# Substitutions in a nanobody modelled against L-rhamnose mutarotase

## The starting interface

The starting design, a nanobody, lay across a mostly helical surface of L-rhamnose mutarotase from Sphingopyxis. All structures and effects on binding were computed rather than measured.

Target: MRARAVYLLDLRDADLAQEYADWHRPGRVPPAVLSDIRTAGIVGMEIFHSGNRLAMVVETREDGNLNCLRPGPETRAWEACMDAYQQPLSGAPMAVKWQPTNCIFNLSDHEN

Starting nanobody, numbered sequentially: EVQLVESGGGLVQAGGSLRLSCVASGIDVRRSMMAWYRQPPGNERDWVATIARKVTSYADSVKGRFTVSRDNAKNTLYLQMNSLEPEDTATYYCWDIHSSIWGQGTLVTVSS

The predicted pose of the binder on its target:
Amino acid sequence: MRARAVYLLDLRDADLAQEYADWHRPGRVPPAVLSDIRTAGIVGMEIFHSGNRLAMVVETREDGNLNCLRPGPETRAWEACMDAYQQPLSGAPMAVKWQPTNCIFNLSDHEN
Amino acid sequence: EVQLVESGGGLVQAGGSLRLSCVASGIDVRRSMMAWYRQPPGNERDWVATIARKVTSYADSVKGRFTVSRDNAKNTLYLQMNSLEPEDTATYYCWDIHSSIWGQGTLVTVSS
Repeated sequence: MRARAVYLLDLRDADLAQEYADWHRPGRVPPAVLSDIRTAGIVGMEIFHSGNRLAMVVETREDGNLNCLRPGPETRAWEACMDAYQQPLSGAPMAVKWQPTNCIFNLSDHEN
Repeated sequence: EVQLVESGGGLVQAGGSLRLSCVASGIDVRRSMMAWYRQPPGNERDWVATIARKVTSYADSVKGRFTVSRDNAKNTLYLQMNSLEPEDTATYYCWDIHSSIWGQGTLVTVSS
């Protein structure tokens, strides 16, 4: 069984959206970044945008080993670059980048 | 094959300036996400700066003093270091984030 979560974040400007998306195309994400993601127990990850708003859908293993990997130098440099494209949502707490969300409707909860 | 060759290091007095170069082959610096790292004597490598197409990002310790740039015609990355301090003494590495290839490094020594 896998846990699923949705997170929100903004780009600093909608004009950055194409370049931001380009960095995430196949072959453009450093292999070490992908490895760090997988080692953190992430088995699915998609990022969507509309204008400057990003939505990230993450699936993780539910085996209880969800330790965050200590990121290597590649992931640190990647995140520093991504920070330059990104900004927290208006009103988000200071230490929070990707804002977690609450699921308010799941059709499966309504099956008989 | 990706190769990176750093140069421009040397001895400089505190308050001085130095420009480092990183000549790249096997990648196009215009389309790459690249970074500068430094390793102070007896310490781990620390992130200094990252450059992507539309954005740059800097470690807090170097903001306002260091500037990363590139010359696309020469396929070369630069690090302009101003107002140098003894704490900036380190071997400086340029780094291609995608391939995880490091250069040999260039030593910068800042004297009091």

In CDR1, M33 rested against the target's W23, W78 and C81. CDR2 reached from target E19, met by R53 and K54, to target A84 and Y85, covered by V55. In CDR3, W95 and I97 lay over target A77, while S100 hydrogen-bonded to target E74. Each round modified the best design so far and was judged against it.

## CDR2 and its surroundings

In round 1, the K54->S, H98->Q form of the binder was predicted to grip the target more tightly, and both substitutions were kept. Serine gave up lysine's contacts with target D15 and L16 but added a side-chain hydrogen bond to E19. Where histidine had only grazed the target, glutamine lay against its W23 and hydrogen-bonded to its R28 backbone. Binder R53 also gained a salt bridge with target D22. Either substitution could have been responsible.

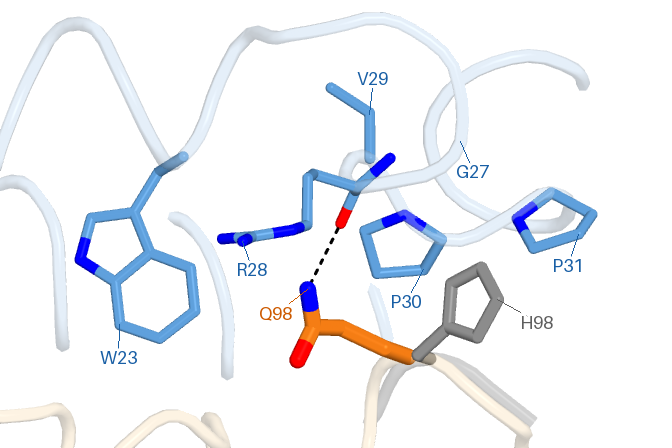
H98->Q beside target W23 and G27 to P31, with the old side chain gray, the new one orange and target residues blue. The close-ups each come from a single predicted structure, whose polar contacts are dashed; only those that persist from model to model count as bonds in the text.

When S54->D was introduced in round 2, the modelled complex was weaker. Serine's hydrogen bonds to target E19 vanished, as did the salt bridge of binder R53. Repulsion between aspartate and the target's glutamate was a plausible cause.

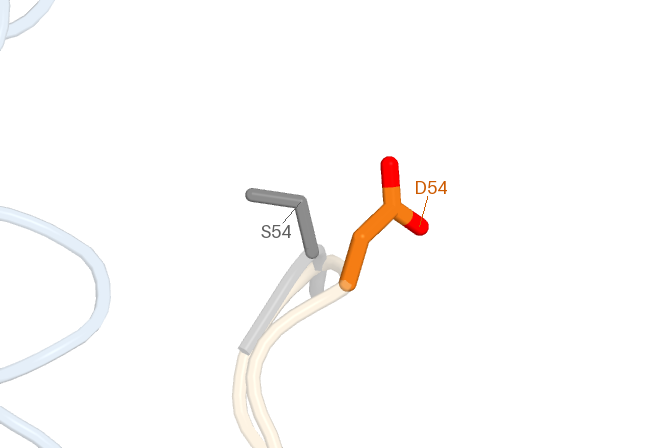
S54->D, with the old binder laid onto the new pose and no target residue close enough to draw.

In round 3, T50->K, S54->T and V55->I together seemed, in the prediction, to disfavor complex formation. Threonine preserved the bonds to target E19, and isoleucine still covered A84 and Y85. Lysine reached target A80, while binder W47 and S57 lost hold of it, perhaps through crowding.

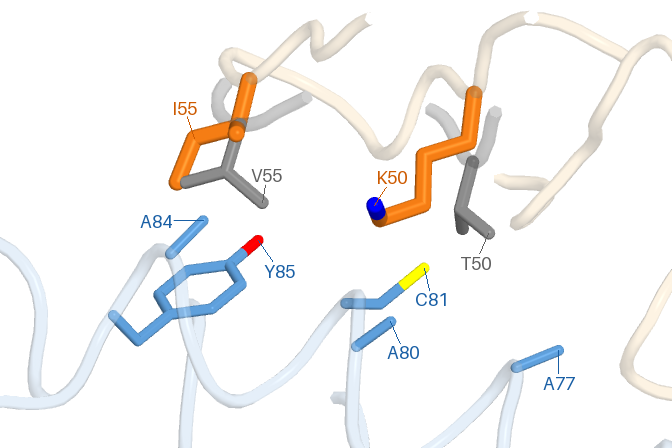
V55->I and T50->K near target A80, C81, A84 and Y85.

With M33->I and S57->L in round 4, the target was expected to be held more weakly. Isoleucine kept methionine's partners. Leucine touched target A84 but, having no hydroxyl, forfeited serine's hydrogen bond to the A80 backbone, which may have mattered.

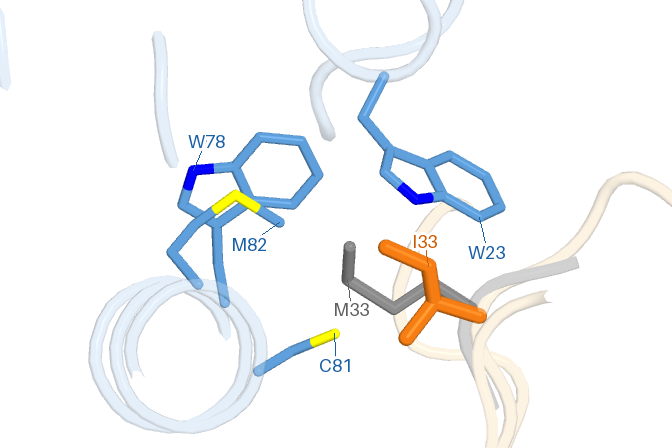
M33->I among target W23, W78, C81 and M82.

The round 5 binder, carrying A52->Y, S54->E and Q98->R, had a looser predicted grip. Tyrosine hydrogen-bonded to target W23 and Y85, but the pose shifted. Glutamate, like aspartate earlier, lost target E19, and the new arginine sat near the like charge of target R28. Both charge pairings were plausible liabilities.

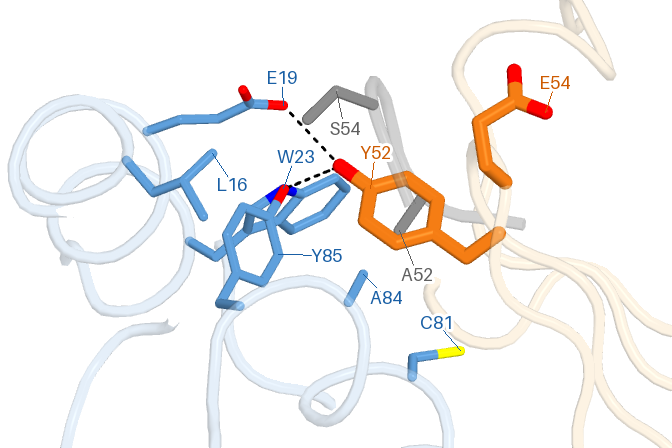
A52->Y and S54->E near target E19, W23, C81 and Y85.

## CDR1 and CDR3

When R31->D was introduced in round 6, the computed complex was tighter, and the substitution was carried forward. Arginine had only brushed target W23 and R28. Aspartate formed a salt bridge with R28, and its backbone hydrogen-bonded to the same residue. Replacing a like charge with an opposite one probably explained the gain, which came although binder S57 lost its hydrogen bond.

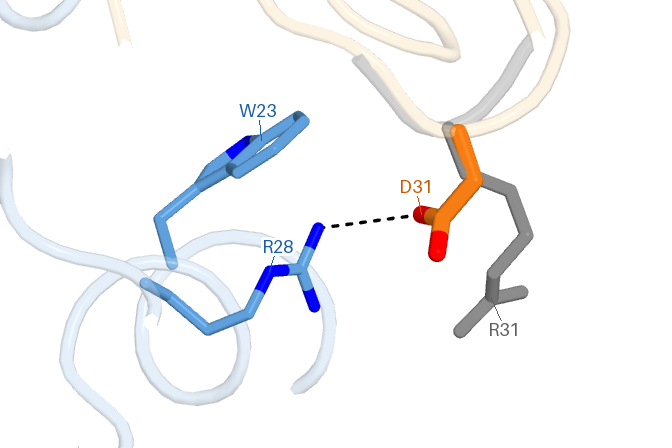
R31->D beside target W23 and R28.

In round 7, D31->N, S57->E and S100->A were predicted to disfavor the complex. Asparagine kept the backbone bond to target R28 but, being neutral, lost the salt bridge. Alanine could not hydrogen-bond to target E74, and glutamate merely leaned on A84. Either polar loss could have contributed.

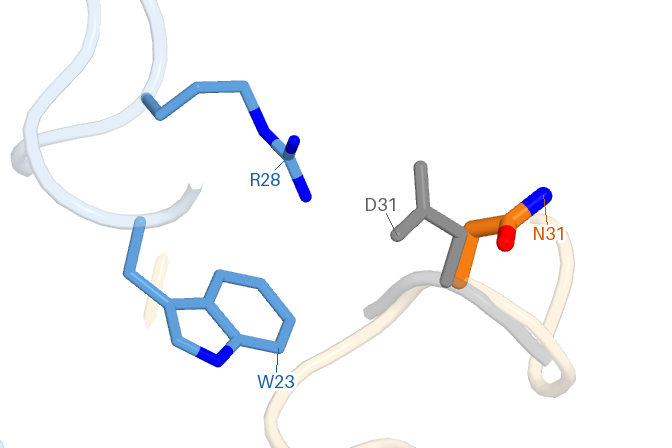
D31->N beside target W23 and R28.

With S32->G and S100->R in round 8, the modelled hold on the target was far weaker. Arginine formed a salt bridge with target E74, but the bridge from binder D31 to target R28 disappeared. Glycine, as peripheral as the serine it replaced, may have loosened CDR1. An attractive new charge pair was thus no guarantee of improvement.

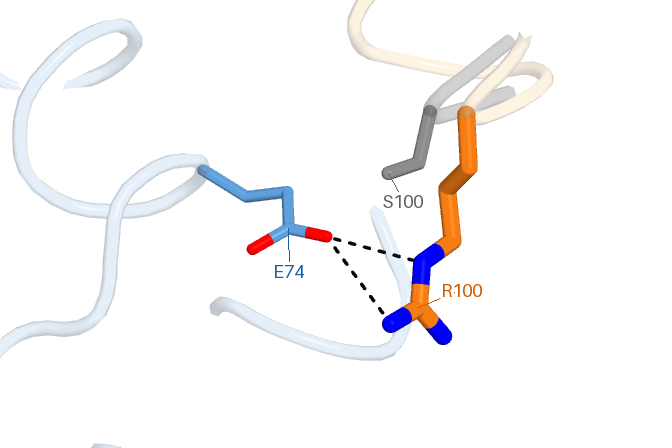
S100->R beside target E74.

The D31->R, M33->S, V55->N form in round 9 was predicted to grip far less tightly, and it could not be placed reliably on the target. It removed the charge complementary to target R28 and made two hydrophobic contact residues polar. With no trustworthy structure, these remained only possible explanations.

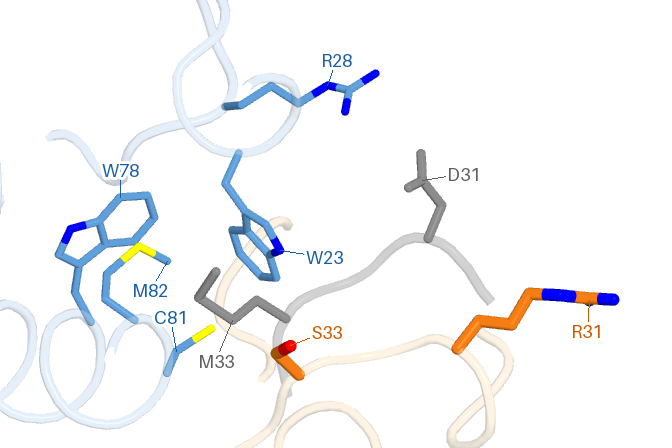
M33->S and D31->R with target W23, R28, W78 and C81.

## The flank around target A84 and Y85

When A52->F and S57->Y were introduced in round 10, the predicted complex was about as tight, and the best design so far stood. Phenylalanine lay against target W23, C81 and Y85, and tyrosine hydrogen-bonded to the C81 backbone. Binder W47 and T50 lost contacts, however, and R53 lost its salt bridge, so gains and losses may have cancelled.

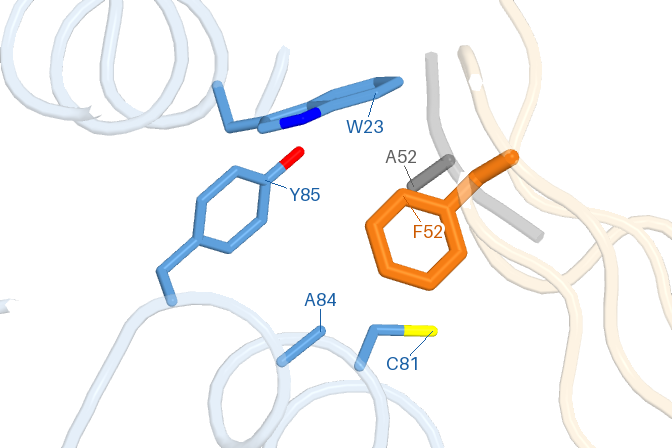
A52->F among target W23, C81, A84 and Y85.

In round 11, S32->L, V55->W and W95->K strongly disfavored complex formation in the model, leaving no dependable binding geometry. Tryptophan may have been too bulky for valine's place against target A84 and Y85. Lysine, meanwhile, removed the broad ring that had covered target P73, E74 and A77.

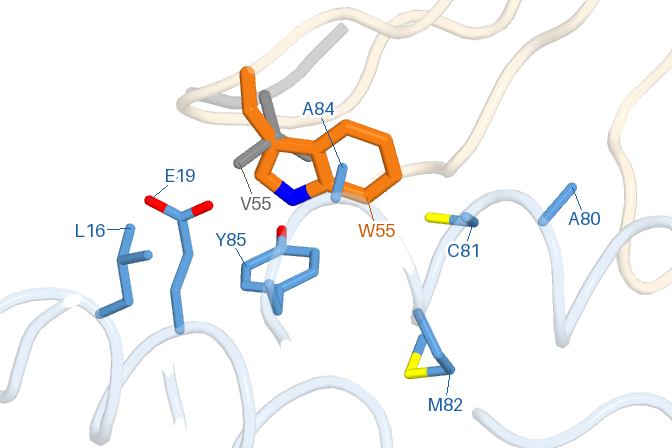
V55->W near target A84 and Y85, with the variant laid onto the earlier design's pose.

With D31->Y, V55->T and S57->Y in round 12, the target was expected to be held far more weakly. Y31 lost both of aspartate's links to target R28, and threonine slipped off target Y85. Y57 reached target R12, D83 and A84, which apparently did not compensate.

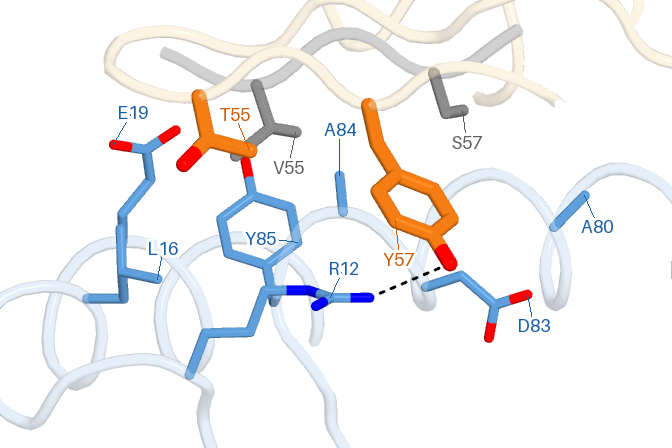
S57->Y and V55->T near target R12, D83, A84 and Y85.

The S32->T, S54->T, S57->W binder of round 13 had a much looser computed grip. T32 stayed peripheral, T54 kept the hydrogen bonds to target E19, and tryptophan spread over target R12, D83 and A84. The contacts did not explain so large a decline.

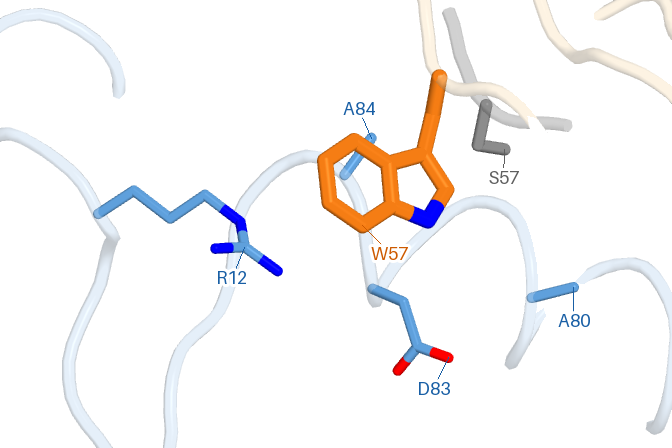
S57->W against target R12, A80, D83 and A84.

## The surface around target W23

When M33->V was introduced in round 14, the predicted complex was weaker. Valine touched the same target residues, W23, W78 and C81, but the shorter side chain may have filled the space between them less well. Binder A52 also lost a backbone hydrogen bond to target Y85.

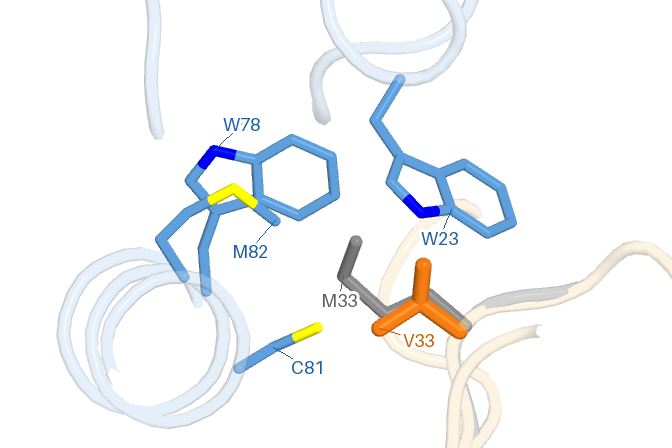
M33->V among target W23, W78, C81 and M82.

In round 15, S32->D, S54->Y and T56->L were computed to disfavor the complex strongly. Tyrosine rested on target E19 without serine's hydrogen bonds, and neither D32 nor L56 made a firm contact. Binder D31 also lost its salt bridge, so polar anchors in both CDR1 and CDR2 had suffered.

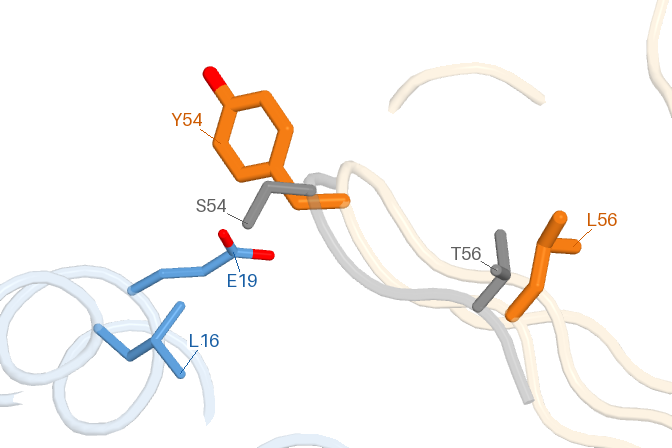
S54->Y and T56->L near target L16 and E19.

With D28->T, S54->K and I97->L in round 16, the expected hold was weaker. Binder position 28 remained out of contact, and leucine added target W78. Lysine recovered its original contacts with target D15 and L16 but lacked serine's side-chain bond to E19. The salt bridges of binder D31 and R53 both disappeared, possibly outweighing the added contact.

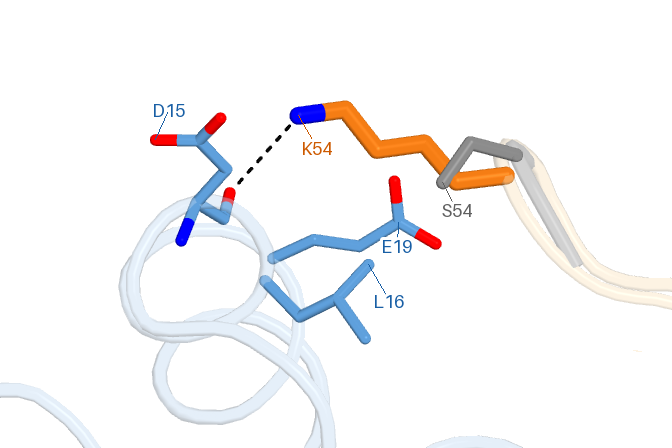
S54->K beside target D15, L16 and E19.

The M33->I, S57->N, S100->D form in round 17 was predicted to grip more tightly, and all three substitutions were kept. Isoleucine retained target W23, W78 and C81, while asparagine restored a hydrogen bond to the A80 backbone. Aspartate traded serine's hydrogen bond to target E74 for a nearby like charge, which offered no obvious benefit. M33->I had accompanied a decline in round 4, so its partners probably mattered, though none was tested alone.

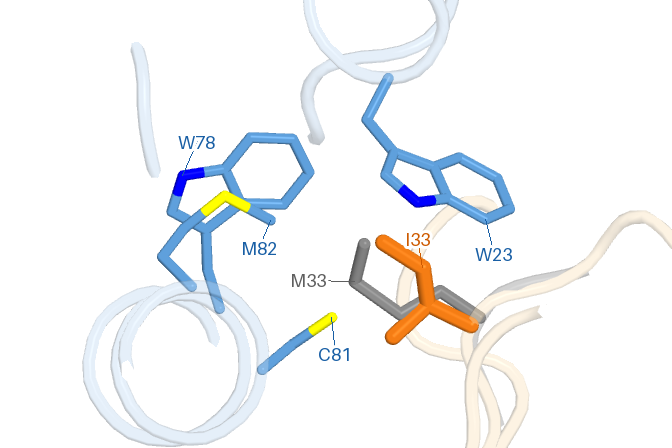
M33->I among target W23, W78, C81 and M82.

When S32->Q, R53->G and I97->L were introduced in round 18, the modelled complex was weaker. Glutamine stayed peripheral, and leucine extended from target A77 to P30, E74 and W78. Glycine, however, gave up arginine's salt bridge with target D22 and its packing against E19 and W23. Binder D31 lost its bridge too, and these losses plausibly dominated.

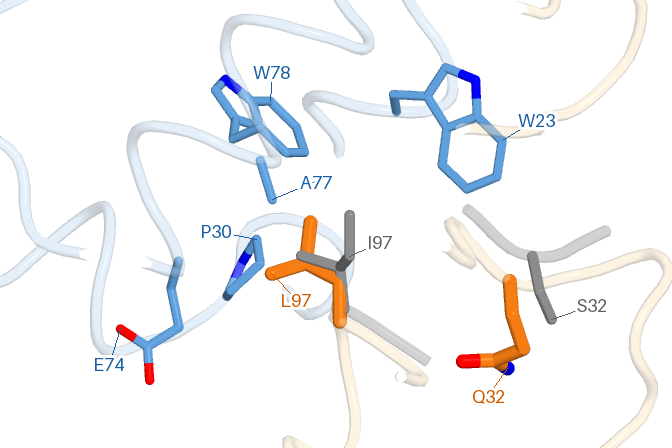
I97->L and S32->Q near target W23, P30, E74, A77 and W78.

In round 19, S32->M, R53->L and I97->K were predicted to disfavor complex formation strongly, and the binder's placement became uncertain. Leucine could not pair with target D22, and lysine put a charge where isoleucine had met the nonpolar A77. Either could have unsettled the interface.

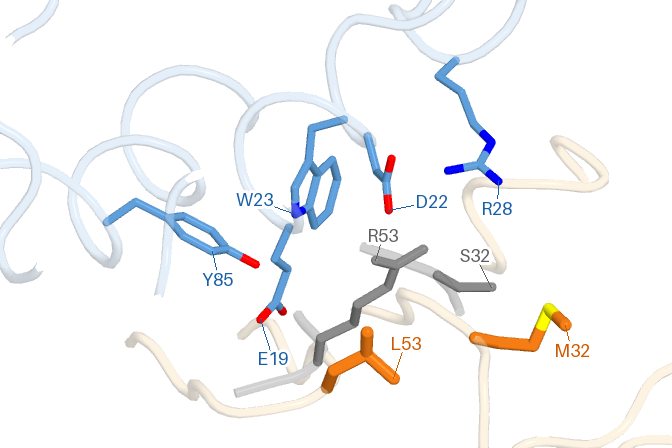
R53->L and S32->M with target E19, D22, W23 and R28.

## What the target wants from a binder

The best design overall came from round 17 and carried R31->D, M33->I, K54->S, S57->N, H98->Q and S100->D. Its interface was modelled with confidence, and its predicted binding was far better than that of the starting design.

Final nanobody: EVQLVESGGGLVQAGGSLRLSCVASGIDVRDSIMAWYRQPPGNERDWVATIARSVTNYADSVKGRFTVSRDNAKNTLYLQMNSLEPEDTATYYCWDIQSDIWGQGTLVTVSS

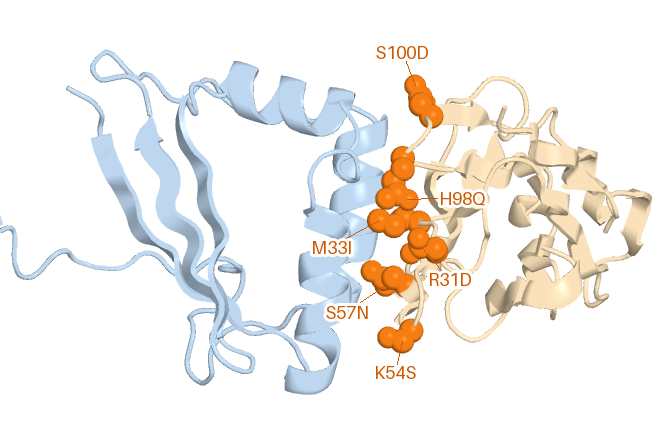
The final complex, with the target pale blue, the binder pale orange and side chains that differ from the start as orange spheres.

The predictions favored a hydrophobic centre ringed by matched polar groups. Single substitutions gave the clearest evidence: aspartate at binder position 31 to meet target R28, serine rather than aspartate at 54 beside target E19, and methionine rather than valine at 33 against target W23, W78 and C81. Isoleucine also served at 33 in the final combination.

Combined substitutions suggested, less firmly, keeping binder R53 for target D22, V55 for target A84 and Y85, and W95 and a hydrophobic residue at 97 over target A77. Glutamine at 98 and asparagine at 57 offered hydrogen bonds to the target's backbone, while the preference at 100 remained unexplained.

The predictions argued against acidic residues at binder position 54, polar replacements in the hydrophobic centre, and changes that disturbed the salt bridges to target R28 and D22. Every variant altered at position 32 also fared worse, though always alongside other substitutions. Large aromatic residues at 52 or 57 added contacts but never came with better predicted binding.